# Substitutions in a minibinder against CD209 antigen-like protein E

The binder covers a patch of CD209 antigen-like protein E, from Ovalentaria, formed by one face of a helix and the loops beside it. The patch mixes aromatic and aliphatic side chains with small polar and positively charged ones.

Target sequence, possibly a single domain of the protein: LLCPTHWRYFKTKCYFVSTVKKNWTESRRACISEGADLVIINNHEEQSFVHGMLHKDQNAWIGLTDSLTEGVWMWVDKTPVTKSYWLPGQPNNYRGQDCGEMVQTDSGGKWNDDGCFSQQLWICEK

Starting binder, 85 residues in four helices: SFYKILIEKLLKLAEKFEKDGKEHKEEIKEVKKLLEEFKKIIGKSDVLSEEEKKIAKKIFEKLKKLAKKHGNHADEVDFYIAFFI

Here is the predicted structure of the unmutated complex.
Amino acid sequence: LLCPTHWRYFKTKCYFVSTVKKNWTESRRACISEGADLVIINNHEEQSFVHGMLHKDQNAWIGLTDSLTEGVWMWVDKTPVTKSYWLPGQPNNYRGQDCGEMVQTDSGGKWNDDGCFSQQLWICEK
Amino acid sequence: SFYKILIEKLLKLAEKFEKDGKEHKEEIKEVKKLLEEFKKIIGKSDVLSEEEKKIAKKIFEKLKKLAKKHGNHADEVDFYIAFFI
């Protein structure tokens, strides 16, 4: 098998969408417990695939936060963001600890910032 | 270094525990001292040695216990600790 049961294969990696909600940190730990981490999105094809895993009204945590260096968005592997898919007007520095989530729009998936302690679905990759 | 920034964040949270007026002043002082000493031990490297990881684990167990007693900061402590792999 290319991927474990309930994980989807895409371009050499396996992706999983949760069916329960957790805050960003607990979501990350859930991914790590499966030998994965929260999803990192580096290109349009990956953005489209990950967005397509979500149902129309679902939002989900991705591996993005600005809480380590305020105002500097980084992936969970400590790399900087290269291509971004933010909603218009985002990100904003609304709180001291913001994390990135995939959200649904009429034109496809976009990123939004939310307080890291909010409960959301999450997406792992490995 | 990346880990020194995380330790500074944790030190500020420990100071917030004192401002919340809760008991456990001795435990808070102990944890702050351990974090300051740990900050001095870690070098300029962004990679922790196995010994440094063991020291960090002991400090973080103490800090987690304090954070549970100070509920409204527990999630913040958990957030920063999760970056010490």

All structures and changes in binding described here are computational predictions, with no laboratory measurement behind them. Each step makes substitutions in the binder and is compared with the parent sequence, meaning the best design up to that point.

## 1. p.Lys9Arg

Lys9, in the binder's first helix, only grazes target Ser67 and Leu68. Replacing it with arginine is predicted to weaken binding. The variant has no reliable placement on the target, although the positive charge is retained, and the contacts do not explain why.

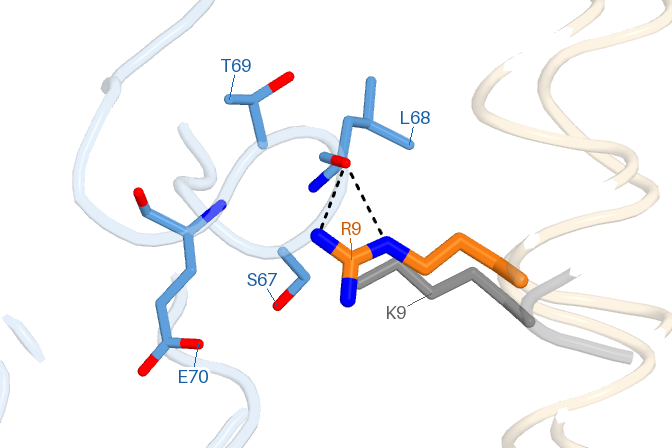
The p.Lys9Arg site near target Ser67 and Leu68, with the old side chain gray, the new one orange and target residues blue. In every panel, a dashed line is a polar contact in that particular model; only those that persist from model to model count as bonds in the text.

## 2. p.Phe2Trp

Binder Phe2, at the start of the first helix, rests against target Leu68 and Lys78. With tryptophan here, predicted affinity falls. No dependable binding pose emerges, perhaps because the double ring is too bulky for this spot.

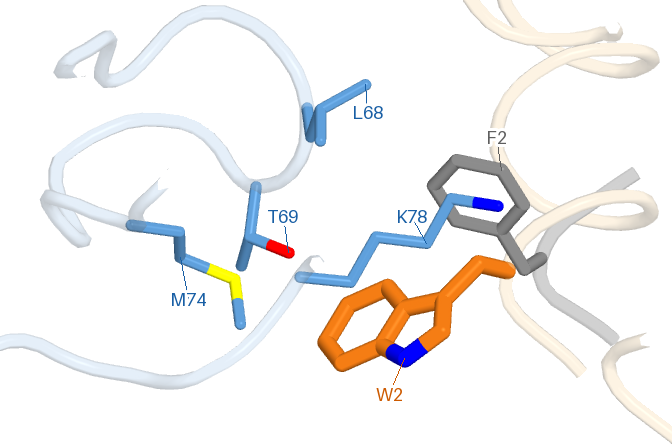
The p.Phe2Trp site, with target Leu68, Thr69, Met74 and Lys78.

## 3. p.Lys9Ala

Alanine cuts back binder Lys9, which brushes target Ser67 and Leu68. The variant comes out behind in the prediction, and its position on the target is uncertain. Since arginine also fares worse, lysine may contribute more than its light contact suggests.

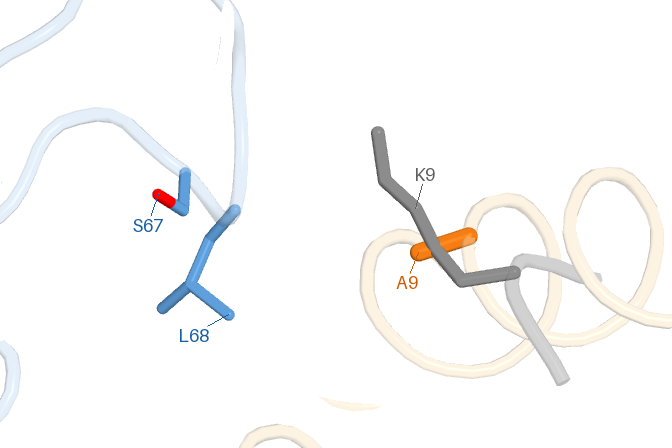
The p.Lys9Ala site beside target Ser67 and Leu68.

## 4. p.Phe60Ile + p.Asn72Lys + p.Asp75Gln + p.Phe83Leu

Binder Phe60, in the third helix, and Asn72, in a loop, make no consistent target contact. In the fourth helix, Asp75 lies against target Phe117, and Phe83 against target Trp24 and Leu68.

Together the substitutions are expected to hurt, and no convincing complex forms. Losing the ring at position 83 is a plausible cause, but this step cannot separate the four changes.

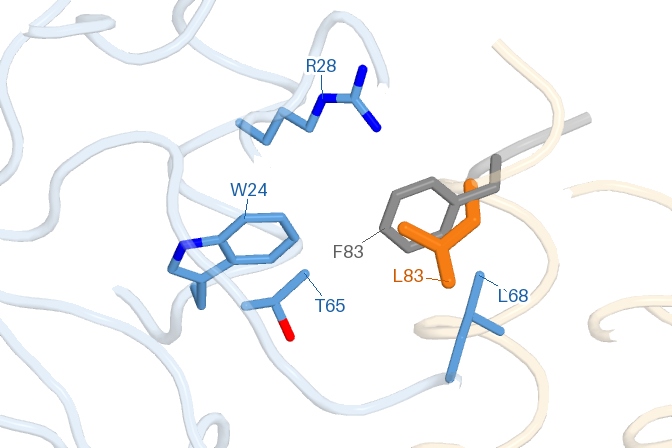
The p.Phe83Leu site, with target Trp24, Arg28, Thr65 and Leu68.

## 5. p.Ala82Val

Ala82, in the binder's fourth helix, makes a backbone hydrogen bond to target Arg28. With valine, the modelled interface improves, and the variant becomes the parent sequence.

Val82 packs against Thr25 and Arg29 on the target helix, probably filling space that alanine leaves open. Elsewhere, binder Asp78 reaches target Thr25, binder Phe83 meets target Arg28, and binder Asp46 gains a backbone hydrogen bond to target Lys78.

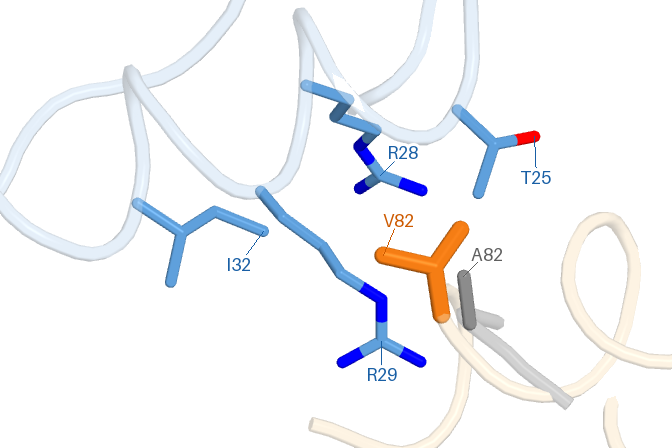
The p.Ala82Val site, with target Thr25, Arg28, Arg29 and Ile32.

## 6. p.Ile5Thr + p.Asp46Phe + p.Phe79Leu + p.Ile85Leu

Binder Ile5 lightly touches target Leu68, and the loop residue Asp46 has its backbone bond to target Lys78. Phe79, in the binder's fourth helix, sits against target Trp24, Thr65, Ser67 and Gln97, while the terminal Ile85 skims target Arg29 and Ile32.

Predicted affinity falls sharply, leaving no trustworthy pose. Removing the well-packed ring at position 79 may matter, though no single substitution can be blamed.

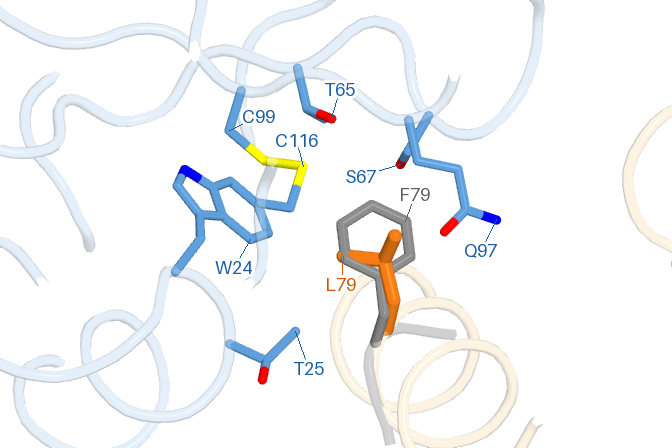
The p.Phe79Leu site, with target Trp24, Thr65, Ser67, Gln97 and their neighbours.

## 7. p.Tyr80Ser

Tyr80, in the binder's fourth helix, hydrogen-bonds to target Gln97. Serine is predicted to weaken binding greatly, and the binder no longer docks with any certainty. Serine keeps a hydroxyl but presumably lacks the reach, and losing the ring may also loosen local packing.

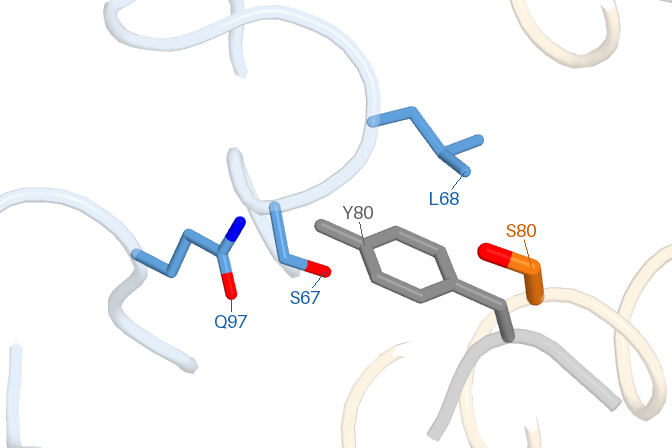
The p.Tyr80Ser site, with target Ser67, Leu68 and Gln97.

## 8. p.Phe2Tyr

Tyrosine adds a hydroxyl to binder Phe2, which contacts target Leu68 and Lys78. This variant comes out ahead in the prediction and is carried forward.

Tyr2 keeps the same partners. Target Thr65 now meets binder Phe83 instead of Phe79, and Phe83 leaves target Arg28. A ring with a polar tip may suit the neighbouring lysine without tryptophan's bulk, but no new hydrogen bond appears to explain the gain.

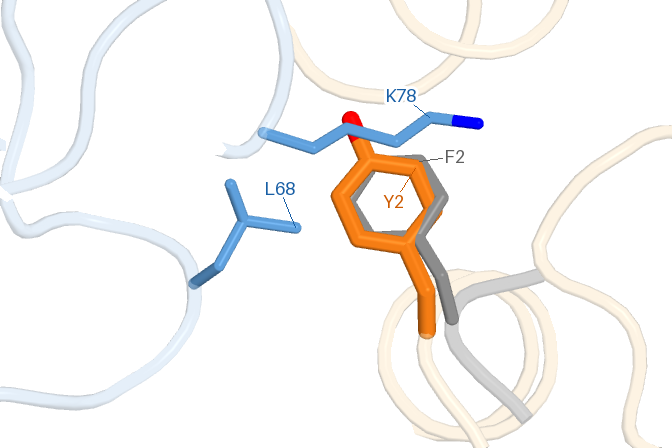
The p.Phe2Tyr site beside target Leu68 and Lys78.

## 9. p.Tyr3Leu

Tyr3, in the binder's first helix, forms a hydrogen bond with target Lys78. With leucine, the modelled interface deteriorates markedly. Leu3 makes no lasting target contact, although binder Phe79 regains target Thr65. The shorter, nonpolar side chain probably cannot engage the lysine as tyrosine does.

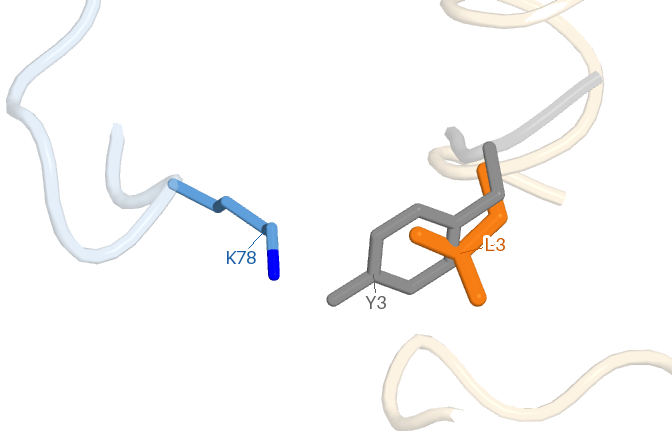
The p.Tyr3Leu site and target Lys78.

## 10. p.Phe83Trp

Binder Phe83 nestles against target Trp24, Thr65 and Leu68. Enlarging it to tryptophan is expected to hurt.

Trp83 keeps those partners and adds target Arg28, Val76 and Lys78. However, binder Tyr3 and Asp46 lose their hydrogen bonds to target Lys78, and binder Glu76 leaves target Phe117. The larger ring seems to gain its contacts by disturbing others.

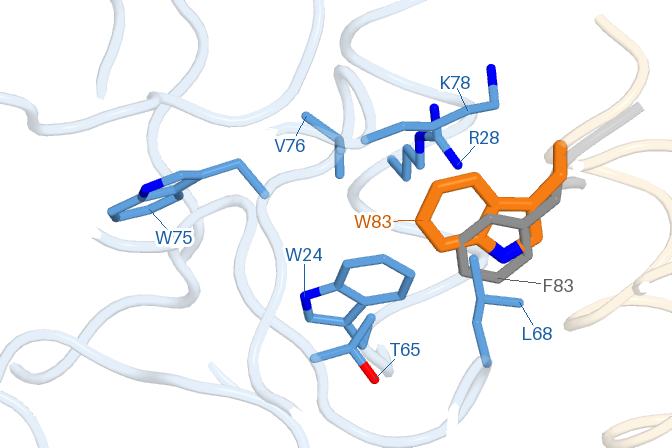
The p.Phe83Trp site, with target Trp24, Arg28, Thr65, Leu68, Val76 and Lys78.

## 11. p.Phe79His

At this stage binder Phe79 lies against target Trp24, Ser67, Gln97 and Cys116. Histidine is predicted to strengthen binding and joins the parent sequence.

His79 packs against target Trp24, Ser67, Cys116 and Phe117 and hydrogen-bonds to target Thr25 and Ser67. Binder Val82 gains a backbone bond to target Arg28, and binder Phe83 reaches target Ser67. The imidazole likely suits this mixed surface because it offers both a flat face and nitrogens that can pair with hydroxyls.

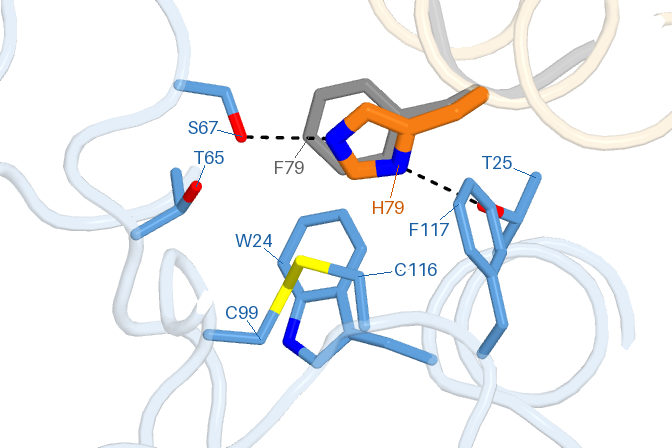
The p.Phe79His site, with target Trp24, Thr25, Ser67, Cys116 and Phe117.

## 12. p.Leu6Phe

Leu6, in the binder's first helix, leans on target Leu68. Phenylalanine leaves the variant far behind in the prediction. Phe6 touches both Ser67 and Leu68 of the target, but binder Lys9 and Phe83 lose their hold on Leu68. The ring may crowd out the other side chains gathered around this leucine.

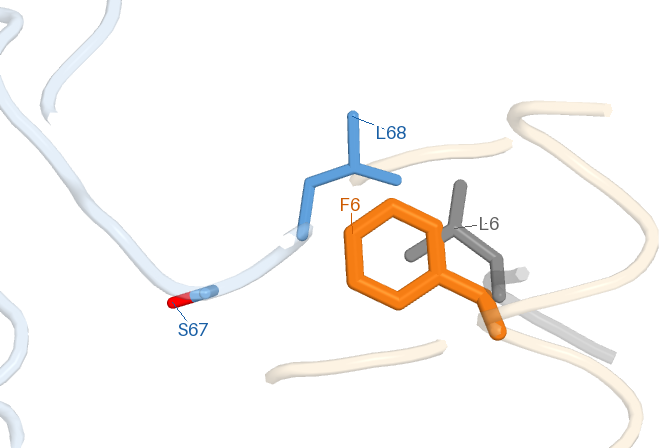
The p.Leu6Phe site beside target Ser67 and Leu68.

## 13. p.Asp78Tyr

Asp78, in the binder's fourth helix, forms a salt bridge with target Arg29. With tyrosine, predicted affinity falls steeply. Tyr78 only grazes target Thr25, and binder Val82 comes away from target Arg29. Losing the charge pair is the likely cause, since it may also hold the arginine against the valine.

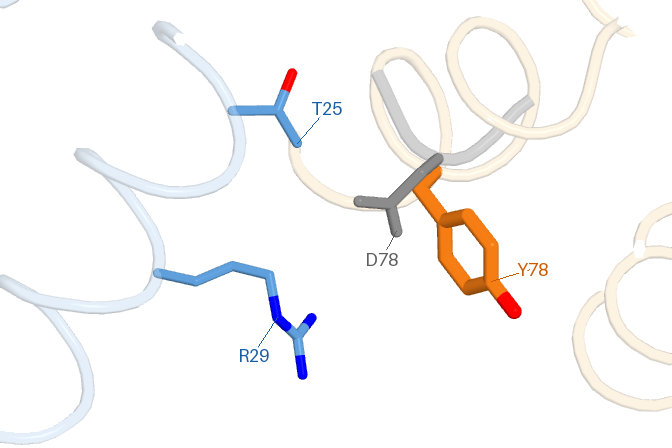
The p.Asp78Tyr site, with target Thr25 and Arg29.

## 14. p.Tyr2Asn

Binder Tyr2 spans target Leu68 and Lys78. Asparagine is expected to hurt considerably. Asn2 touches only the leucine, while binder Asp46 loses its backbone bond to target Lys78 and binder Phe83 slips off target Leu68. A small amide is apparently a poor replacement for the ring's broad packing surface.

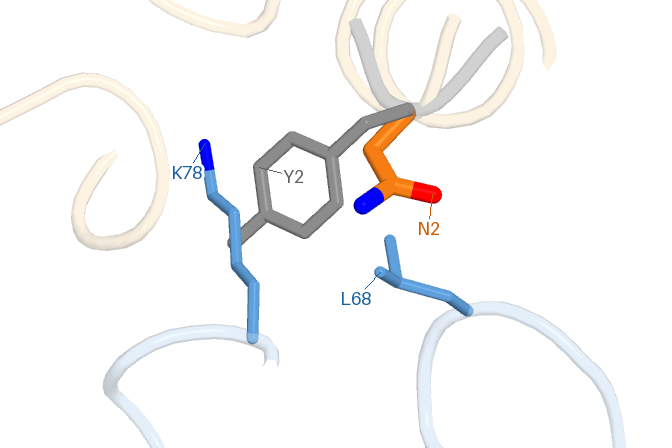
The p.Tyr2Asn site, with target Leu68 and Lys78.

## 15. p.Asp46Asn

The binder's loop residue Asp46 has a backbone hydrogen bond to target Lys78. Asparagine leaves predicted binding essentially unchanged, and the parent sequence stays as it is. Asn46 keeps the bond and also packs against the lysine, suggesting that the negative charge matters little here.

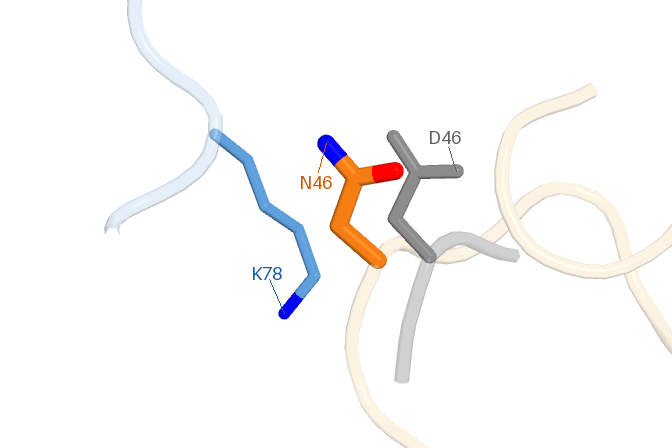
The p.Asp46Asn site and target Lys78.

## 16. p.Phe83Leu

Binder Phe83 now contacts target Trp24, Thr65, Ser67 and Leu68. With leucine as the sole change, the modelled interface deteriorates.

Leu83 retains only target Trp24. Binder Tyr3 and Asp46 lose their hydrogen bonds to target Lys78, although Tyr3 now rests against it, and binder Glu76 leaves target Phe117. As tryptophan also fares worse, the site seems best matched to a phenyl ring.

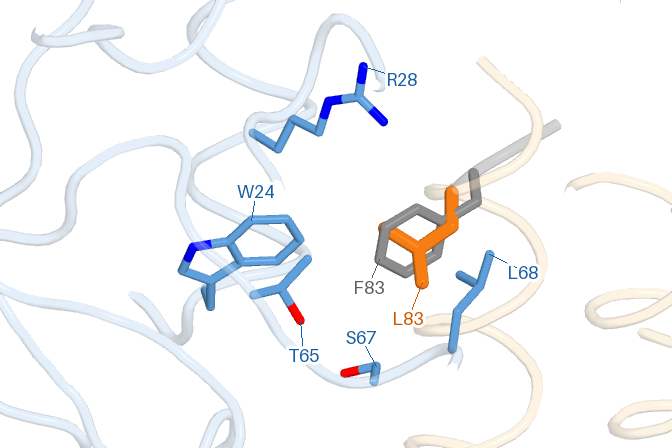
The p.Phe83Leu site, with target Trp24, Arg28, Thr65, Ser67 and Leu68.

## 17. p.Asp46Asn + p.Lys64Glu + p.Asp75Gln + p.Ile81Gln

Binder Asp46 has its backbone bond to target Lys78, and Lys64, in the third helix, holds a positive charge close to target Arg29. In the fourth helix, Asp75 lies against target Phe117 and Ile81 just reaches target Arg29. With all four replaced, predicted affinity rises, and the set is carried forward.

Asn46 adds packing against target Lys78, Glu64 makes no stable target contact, Gln75 stays on target Phe117, and Gln81 hydrogen-bonds to target Arg29. Binder Tyr3 loses its hydrogen bond to target Lys78, binder Glu76 leaves target Phe117, and binder His79 stops packing against target Ser67 but remains hydrogen-bonded to it.

Relieving repulsion near the arginine and giving it a polar partner may explain the gain. Only p.Asp46Asn has been tried alone, with little effect, so the credit cannot be assigned.

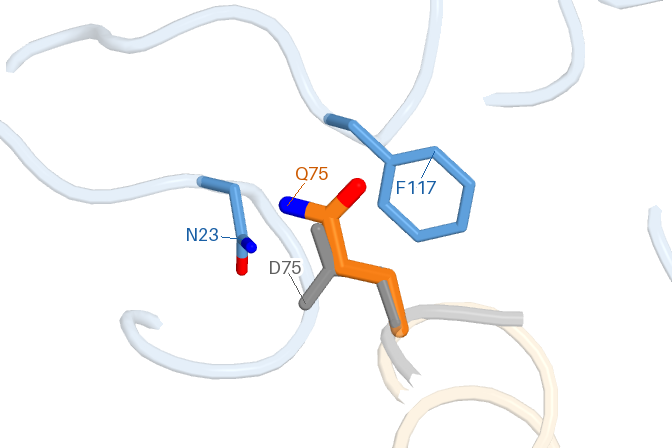
The p.Asp75Gln site, with target Asn23 and Phe117.

## 18. p.Tyr2Ile

Isoleucine replaces binder Tyr2, which rests on target Leu68 and Lys78. The substitution is predicted to weaken binding.

Ile2 keeps both partners, binder Lys9 gains a hydrogen bond to the backbone of target Ser67, and binder His79 packs against that serine again. However, binder Asn46 loses its backbone bond to target Lys78. A flat ring may position the lysine better than a branched chain does.

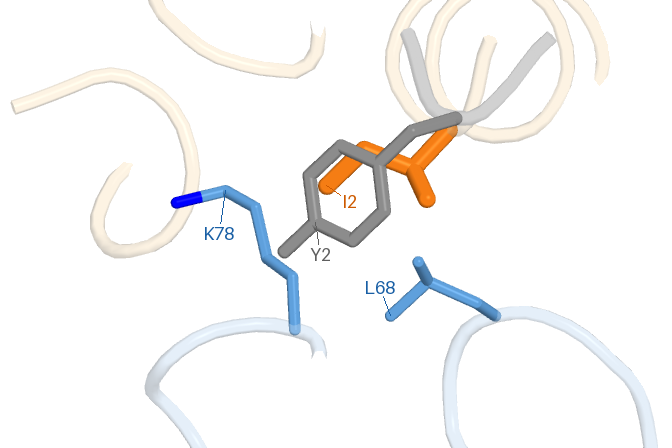
The p.Tyr2Ile site beside target Leu68 and Lys78.

## The final design

The best design is the one from step 17, carrying p.Phe2Tyr + p.Asp46Asn + p.Lys64Glu + p.Asp75Gln + p.Phe79His + p.Ile81Gln + p.Ala82Val. It comes out far ahead of the starting binder in the prediction, and its interface is modelled with confidence.

Final sequence: SYYKILIEKLLKLAEKFEKDGKEHKEEIKEVKKLLEEFKKIIGKSNVLSEEEKKIAKKIFEKLEKLAKKHGNHAQEVDHYQVFFI

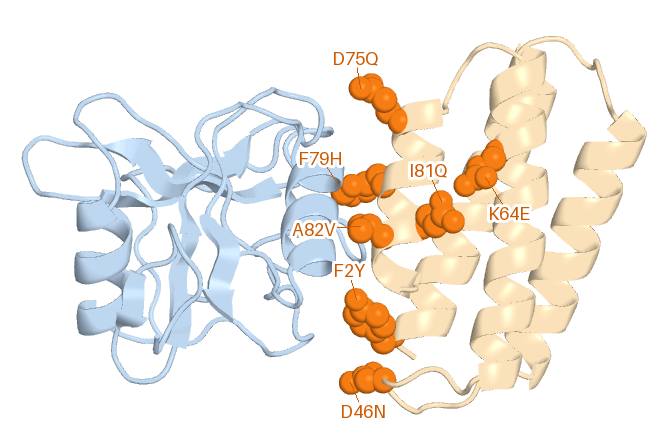
The final complex, with the target pale blue, the binder pale orange and side chains that differ from the start as orange spheres.

## What the predictions favor against this target

The binder's fourth helix carries much of the interface. The predictions favor histidine at position 79, combining packing on target Trp24, Cys116 and Phe117 with hydrogen bonds to target Thr25 and Ser67. They favor valine over alanine at 82, against the target helix, and phenylalanine at 83, between target Trp24 and Leu68. Tyrosine at 80 is strongly preferred to serine, although it has no steady target contact in the final model.

Target Arg29 appears to suit acidic or polar neighbours, above all the salt bridge from binder Asp78. Binder Gln81 and the removal of the positive charge at 64 fit this pattern, but are supported only as part of a group.

Around target Leu68 and Lys78, the predictions favor tyrosines at binder positions 2 and 3, leucine at 6 and lysine at 9. At 46, either aspartate or asparagine supports the backbone bond to the target lysine.

The changes to avoid are oversized rings at binder positions 2, 6 and 83, loss of the rings at 2, 3, 80 and 83, and trading Asp78 for a bulky neutral residue. Extra contacts from a larger side chain are not expected to help when they cost the contacts of other residues.